# Mutating a minibinder against a Bradyrhizobium DUF6894 protein

The target was a DUF6894 domain-containing protein from Bradyrhizobium.

Target sequence: MGRYFFDVIADGELTTDEEGMILPDMASVRREVSLSLADLARDTVRREGCPRLAISVRNEDGPICEAVFQWGLETKH

Starting minibinder: NLEGVSLMTFEEALESFIRFLERIARKKGDKIAKRLAKVLKEKEGGDKEEIIKAADKIIGEEPPPAIFEAMKLYLRRLRLAYEAEEAAAQ

Folding the sequences together gives this model.
Amino acid sequence: MGRYFFDVIADGELTTDEEGMILPDMASVRREVSLSLADLARDTVRREGCPRLAISVRNEDGPICEAVFQWGLETKH
Amino acid sequence: NLEGVSLMTFEEALESFIRFLERIARKKGDKIAKRLAKVLKEKEGGDKEEIIKAADKIIGEEPPPAIFEAMKLYLRRLRLAYEAEEAAAQ
């Protein structure tokens, strides 16, 4: 059980998570970051948003993991 | 179905979201964050579905990408708390 912070990197810009969320274990952390990224990625593709989106997870002691979504669609002529 | 787990009440998730929005409005001068914080504070304690709808609508005005995506994360946390409370009420 601990508090984990989900920092967002989009379009090269970082938005730090100062609130975080309480999660029981690392399996829950991995699941939550993955589900969060999937939700954000769907909207990003639909909006034709930035091509790279990342969520960096940390606790009070430092970085734990990072989930990354990168996409591209190029029209051929 | 968001397929997540919430250990926060809806009110805790909402207050967390408001604190984030007030920080972003202060640090980055983001007008969408400022307006969303005001709307959520006005609606606090009210209908949870209406609160979620109001947030989703204002986020849809598309603040800068990194702020937008962070707002979507906080909206997800609010939805997870709502879903957990609805499940417990069954």

All structures and outcomes described here were computed, not measured, and remain unverified predictions.

Trial 1. With leucine in place of the binder's Glu69, predicted binding fell relative to the template, the best design so far. On helix 4, the glutamate had hydrogen-bonded to target Thr44 and rested against target Leu53. Leucine lay against target Leu40 instead, and in this setting the new hydrophobic contact apparently did not repay the lost polar one.

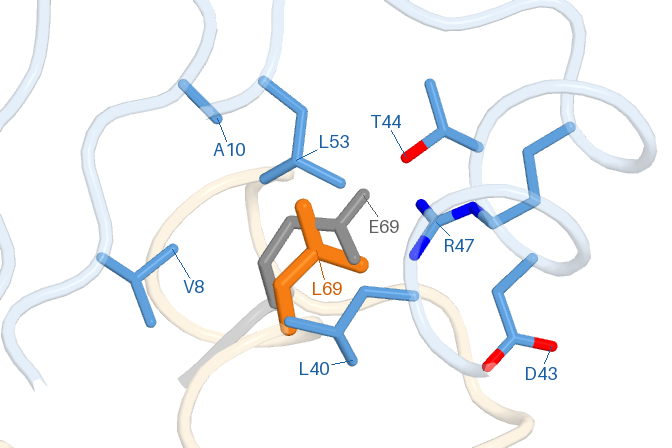
Leucine in place of binder Glu69 near target Leu40, Thr44 and Leu53, with the old side chain gray, the new one orange and target residues blue. Dashes in these pictures mark polar contacts in a single prediction; the text counts only contacts that most of the models share.

Trial 2. A variant with phenylalanine in place of Leu2, proline in place of Arg23, aspartate in place of Glu69 and alanine in place of Leu73 was predicted to bind far less tightly. Position 2 stayed marginal, while Pro23 and Ala73 lost touch with the target. Asp69 traded the hydrogen bond to target Thr44 for a salt bridge with target Arg47. Proline may also have distorted helix 1, but no single mutation could be blamed.

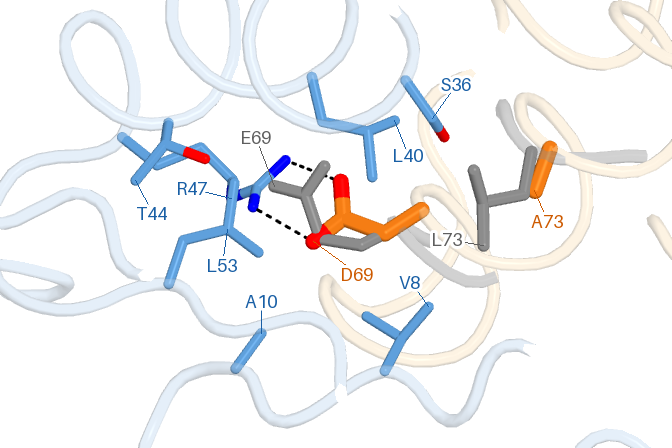
Aspartate in place of binder Glu69 and alanine in place of Leu73, with target Leu40, Thr44 and Arg47.

Trial 3. The variant with proline in place of Lys72, modelled with the target, seemed a much weaker binder. Proline kept the lysine's contact with target Leu40 but not its salt bridge to target Asp43. Lacking a backbone NH, it probably also disturbed helix 4, where binder Ala66 lost its backbone hydrogen bond to target Thr15.

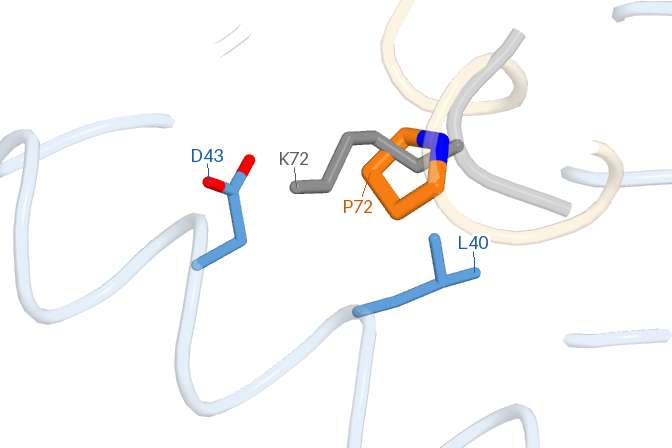
Proline in place of binder Lys72, with target Leu40 and Asp43.

Trial 4. With arginine in place of Phe68, predicted binding stayed about level, and the template was kept. The ring had leaned on target Arg47, whereas the new arginine found no lasting partner. That aromatic contact therefore seemed dispensable.

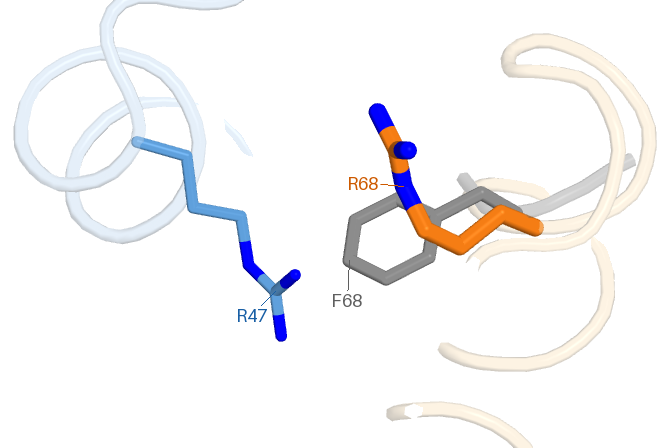
Arginine in place of binder Phe68, with target Arg47.

Trial 5. A variant with leucine in place of Gly4, tyrosine in place of Phe20, valine in place of Leu73 and lysine in place of Arg77 was expected to bind far more weakly. It could not be placed reliably on the target, so its contacts were unknown. In the template, Gly4 and Leu73 had only grazed the target, Phe20 had met target Thr15, and Arg77 had engaged target Asp17, Gly20 and Met21. Lysine retains arginine's charge but not its broad hydrogen-bonding head, one possible cost among several.

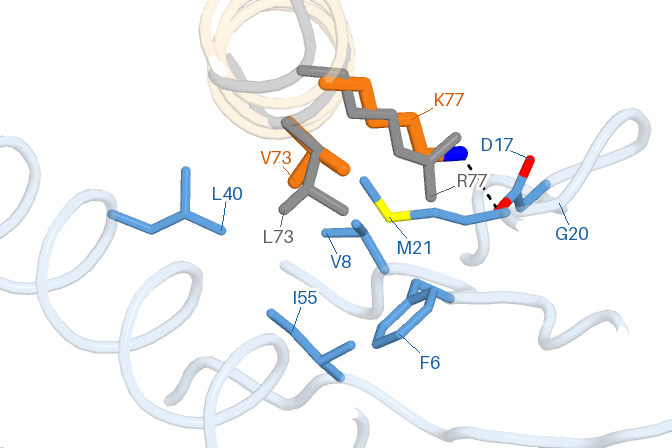
Lysine in place of binder Arg77 and valine in place of Leu73, with target Phe6, Asp17, Gly20 and Met21.

Trial 6. The variant with proline in place of Gly4, histidine in place of Arg23, threonine in place of Glu69 and methionine in place of Arg76 seemed a far weaker binder in the model. Pro4 made no stable contact. His23 and Thr69 still touched the target but lacked the hydrogen bonds to its Thr16 backbone and Thr44, respectively. Met76 lay against target Ser36 and Asp39, without arginine's salt bridge to target Glu32. These polar losses plausibly added up.

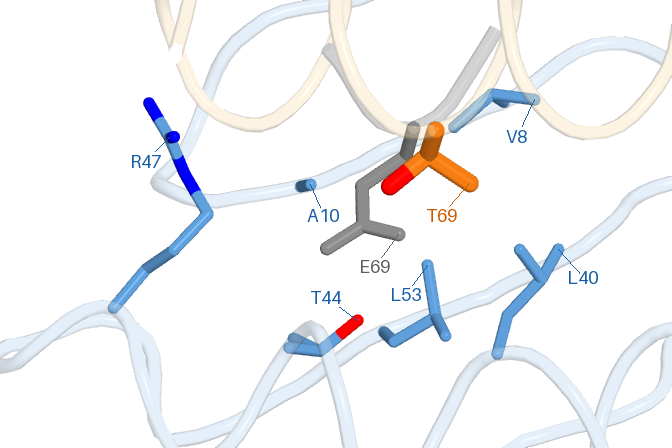
Threonine in place of binder Glu69, with target Val8, Thr44 and Leu53.

Trial 7. With tryptophan in place of Ile67, predicted binding fell sharply. Both side chains merely brushed target Thr15, so the local contacts did not explain the drop. The bulky ring may have shifted the binder, whose Ser16 lost its hydrogen bond to target Glu19.

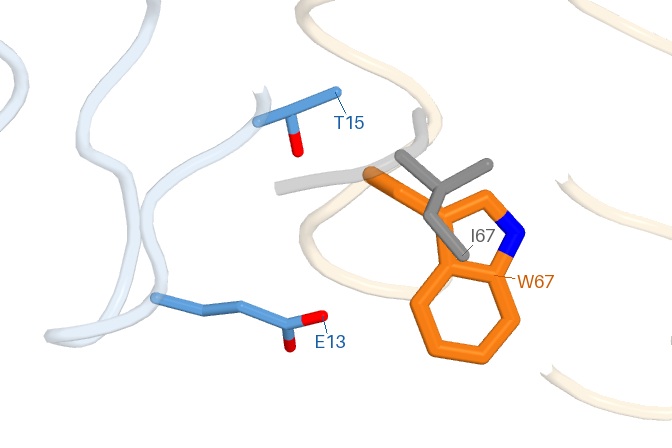
Tryptophan in place of binder Ile67, with target Glu13 and Thr15.

Trial 8. Taken alone, glutamine in place of Leu73 was predicted to loosen binding. Leucine had sat lightly among target Phe6, Val8, Ser36 and Leu40. Glutamine gained a hydrogen bond to the Phe6 backbone, but binder Arg76 and Arg77 lost theirs to target Ser36 and Gly20. A polar amide probably suited this largely hydrophobic patch poorly.

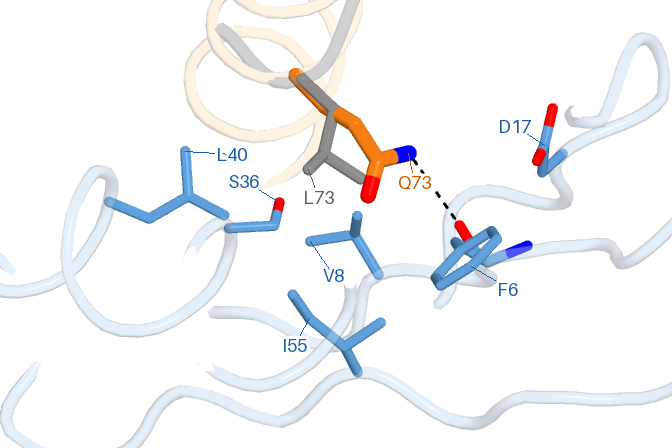
Glutamine in place of binder Leu73, with target Phe6, Val8, Ser36 and Leu40.

Trial 9. The variant with histidine in place of Arg76 was modelled as a much weaker binder. Arginine had stretched along Leu35 and Ser36 of the target's helix and formed a salt bridge with its Glu32. Histidine hydrogen-bonded to Glu32 and Ser36, but is shorter and mostly uncharged. This acidic surface seemed to call for reach and positive charge.

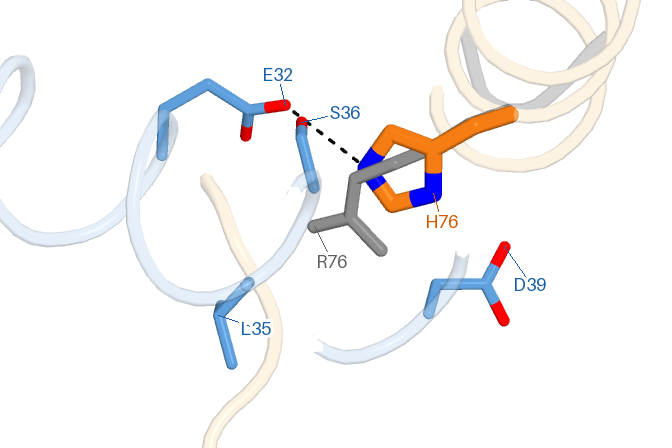
Histidine in place of binder Arg76, with target Glu32, Leu35 and Ser36.

Trial 10. With leucine in place of both Glu3 and Phe20, glycine in place of Ala70 and isoleucine in place of Arg76, predicted binding dropped steeply. No trustworthy complex emerged. Glu3 had been peripheral, while Phe20 and Ala70 had both met target Thr15. Losing Arg76's charge was a plausible cause, given trial 9, though it was not isolated here.

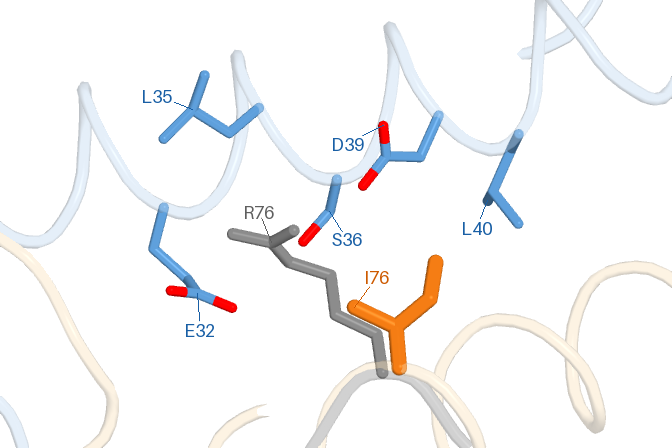
Isoleucine in place of binder Arg76, with target Glu32, Ser36 and Asp39.

Trial 11. Taken alone, alanine in place of Glu83 was predicted to tighten binding, and this variant became the template. Neither side chain at this helix 4 position had a regular partner on the target, and the new contact between binder Glu3 and target Leu35 hardly explained the gain. Alanine may have steadied the helix, or removing a negative charge may have eased the approach to an acidic target.

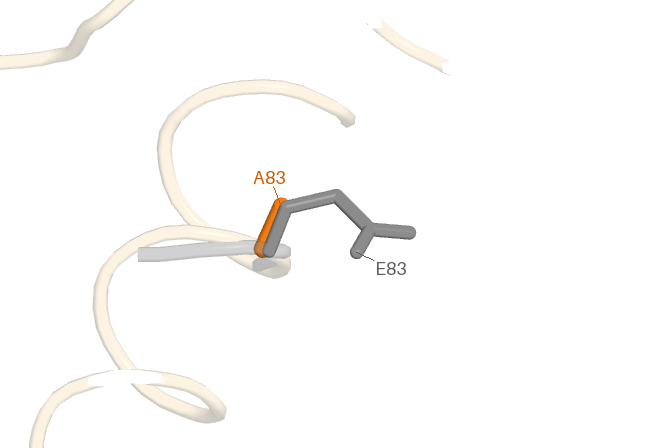
Alanine in place of binder Glu83, with no target residue near enough to be drawn.

Trial 12. The variant with phenylalanine in place of Arg19, asparagine in place of Glu69, tyrosine in place of Lys72 and histidine in place of Arg77 seemed a far weaker binder when modelled. Its position on the target was uncertain. In the template, the replaced residues had formed salt bridges with target Glu19, Arg47, Asp43 and Asp17, respectively. Removing so much charge pairing at once probably undermined the interface.

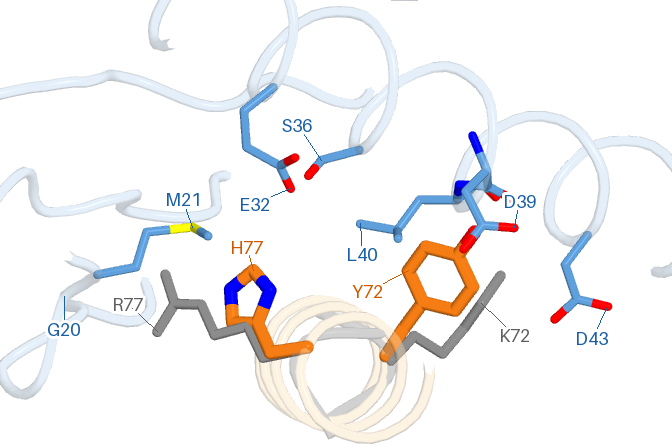
Histidine in place of binder Arg77 and tyrosine in place of Lys72, laid onto the earlier design's pose beside target Gly20, Met21, Leu40 and Asp43.

Trial 13. With phenylalanine in place of Arg23, glutamate in place of Pro63, arginine in place of Phe68 and lysine in place of Glu69, predicted binding fell a long way. Glu63 gained a salt bridge to target Arg47, but Phe23 lost the hydrogen bond to the target's Thr16 backbone, and Arg68 again found no partner. Lys69 gave up target Thr44 and Arg47 and lay among target Val8, Ala10, Leu40 and Leu53. A charge in those nonpolar surroundings may have contributed to the loss.

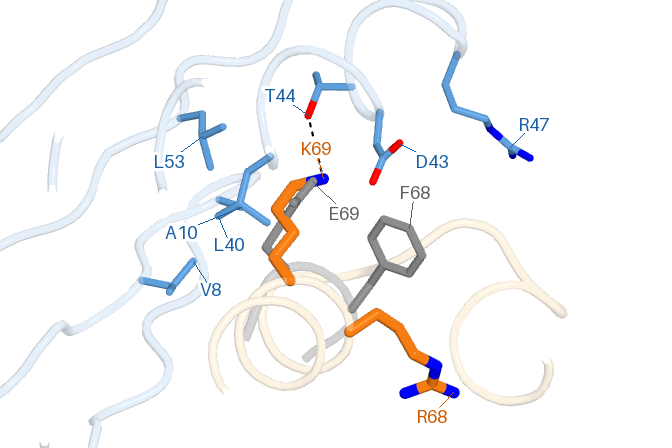
Lysine in place of binder Glu69 and arginine in place of Phe68, with target Val8, Leu40, Arg47 and Leu53.

Trial 14. A variant with arginine in place of Pro64, leucine in place of Glu69, glycine in place of Ala70 and methionine in place of Lys72 was expected to bind more tightly, and it became the template. In the loop before helix 4, Arg64 formed a salt bridge with target Glu13, where proline had made no lasting contact. Leu69 nestled against target Val8, Leu40 and Leu53, Gly70 only skimmed target Val8 and Thr15, and Met72 touched target Asp43 without a salt bridge. Binder Lys28 also engaged target Glu13 and Leu14. Since Leu69 alone had lowered predicted binding in trial 1, its fit seemingly depended on its surroundings, and the credit belonged to the combination.

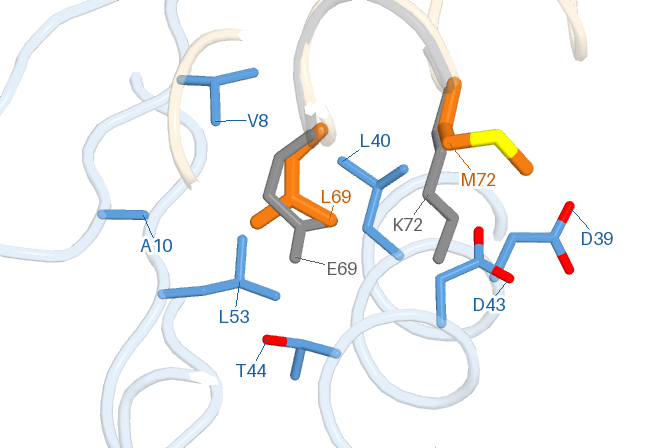
Leucine in place of binder Glu69 and methionine in place of Lys72, with target Val8, Leu40, Asp43 and Leu53.

Trial 15. The variant with isoleucine in place of Arg19, alanine in place of Pro63, histidine in place of Arg64 and glutamine in place of Arg76 was modelled as a much weaker binder, with no dependable binding orientation. Pro63 had scarcely reached the target. The arginines, however, had paired with target Glu19, Glu13, and both Glu32 and Asp39, respectively, so lost electrostatic attraction was the likely explanation.

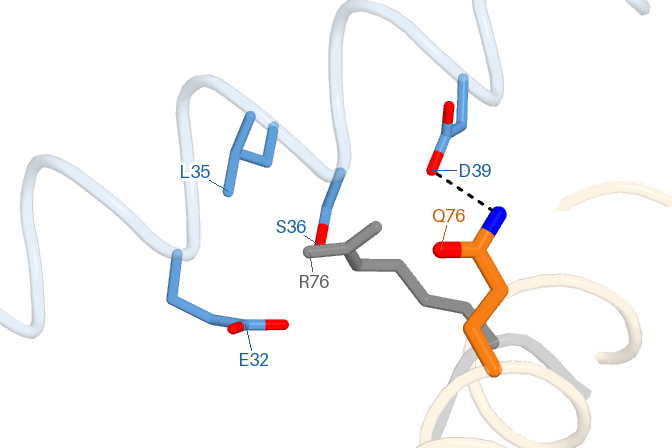
Glutamine in place of binder Arg76, with target Glu32, Ser36 and Asp39.

Trial 16. With valine in place of Leu73, predicted binding fell. In this template, leucine rested against target Phe6, whereas the shorter valine only grazed target Val8 and Leu40. Together with trial 8, this suggested that the position needed both nonpolar character and sufficient length.

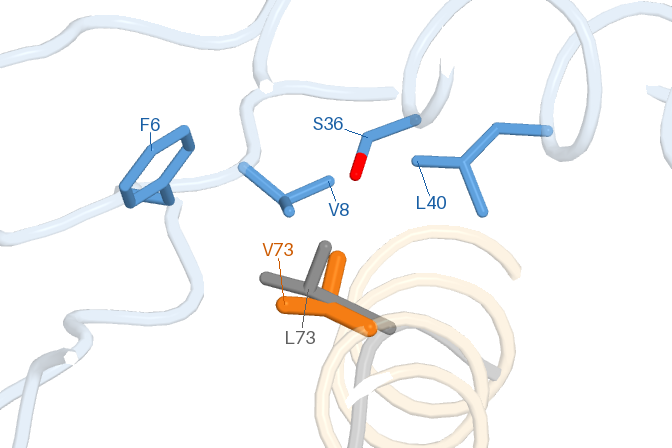
Valine in place of binder Leu73, with target Phe6, Val8 and Leu40.

Trial 17. Taken alone, alanine in place of Arg77 was predicted to weaken binding greatly, and no credible complex was found. Arginine had formed a salt bridge with target Asp17, hydrogen-bonded to the target's Gly20 backbone and lain against its Met21. A methyl group could do none of this, which pointed to Arg77 as an anchor on the target's loop.

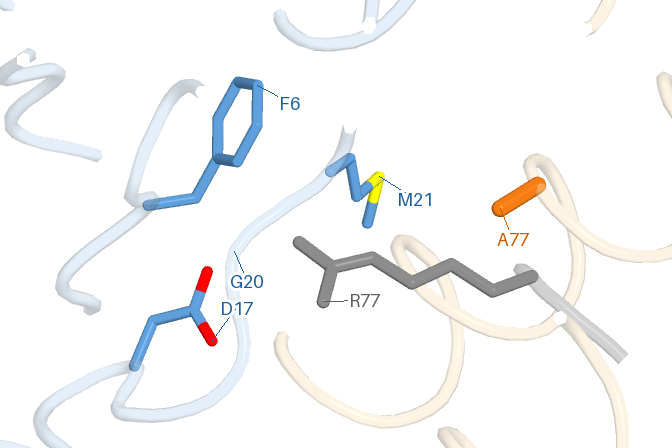
Alanine in place of binder Arg77, with target Asp17, Gly20 and Met21.

Trial 18. The variant with asparagine in place of Arg76 seemed a weaker binder in the model. The short, neutral amide only brushed target Asp39, Leu40 and Asp43, giving up the salt bridges to target Glu32 and Asp39 and the hydrogen bond to target Ser36. Reach and charge again appeared to matter.

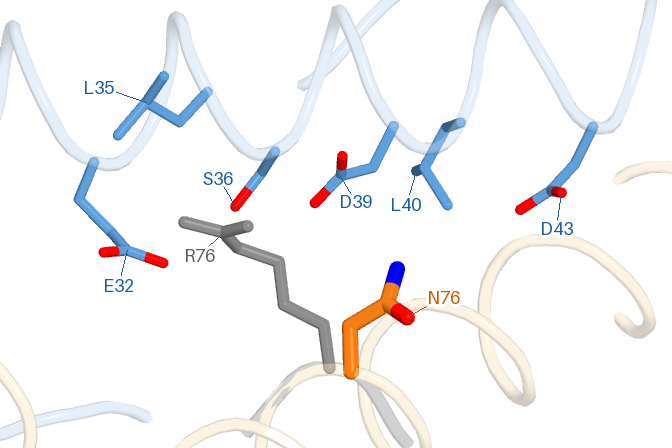
Asparagine in place of binder Arg76, with target Glu32, Ser36 and Asp39.

Trial 19. With leucine in place of each of Arg64, Ala66 and Phe68, and histidine in place of Arg76, predicted binding fell heavily, and the variant's placement was unresolved. In the template, Arg64 and Ala66 had met target Glu13, and Phe68 had leaned on target Asp43 and Arg47. His76 had been costly alone in trial 9 and probably hurt here too, while the leucines could not be judged separately.

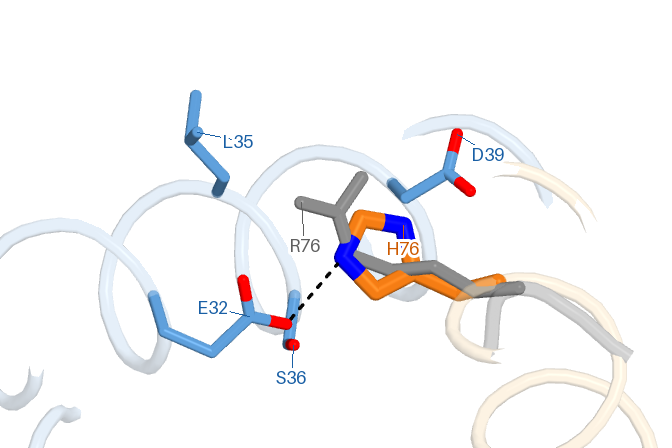
Histidine in place of binder Arg76, with target Glu32, Ser36 and Asp39.

The best design overall came from trial 14, carrying Arg64, Leu69, Gly70 and Met72 along with Ala83 from trial 11. It was predicted to bind better than the starting design, through a confidently modelled interface.

Final minibinder: NLEGVSLMTFEEALESFIRFLERIARKKGDKIAKRLAKVLKEKEGGDKEEIIKAADKIIGEEPRPAIFLGMMLYLRRLRLAYAAEEAAAQ

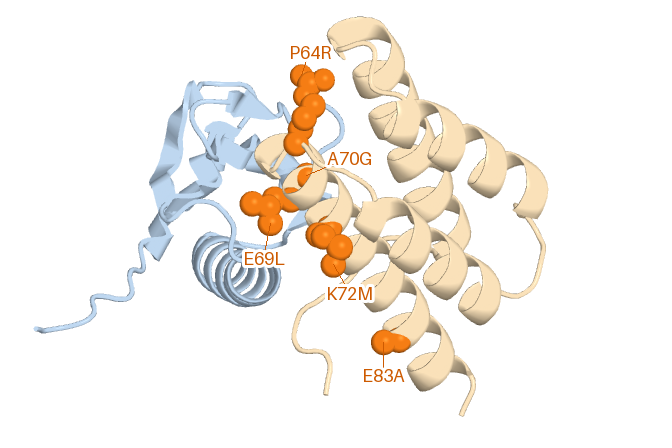
The final complex, with the target pale blue, the binder pale orange and the side chains that differ from the start as orange spheres.

The predictions favored a binder that met this target's acidic residues with long, positive side chains. The evidence was clearest on helix 4, for Arg76 against target Glu32 and Asp39 and for Arg77 against target Asp17 and Gly20. Binder Arg19 and Arg23 paired with target Glu18 or Glu19, and Lys28 and Arg64 with target Glu13, although none was tested alone.

Between these charged sites, the models favored leucine at binder position 73, against target Phe6. Leucine at 69 suited target Val8, Leu40 and Leu53, but accompanied a predicted gain only alongside Arg64, Gly70 and Met72. Position 68 tolerated arginine, and alanine was preferred to glutamate at 83, away from the interface. The predictions argued against shortening or neutralizing Arg76 or Arg77, a polar or smaller residue at 73, tryptophan at 67, and proline within helix 4 at 72.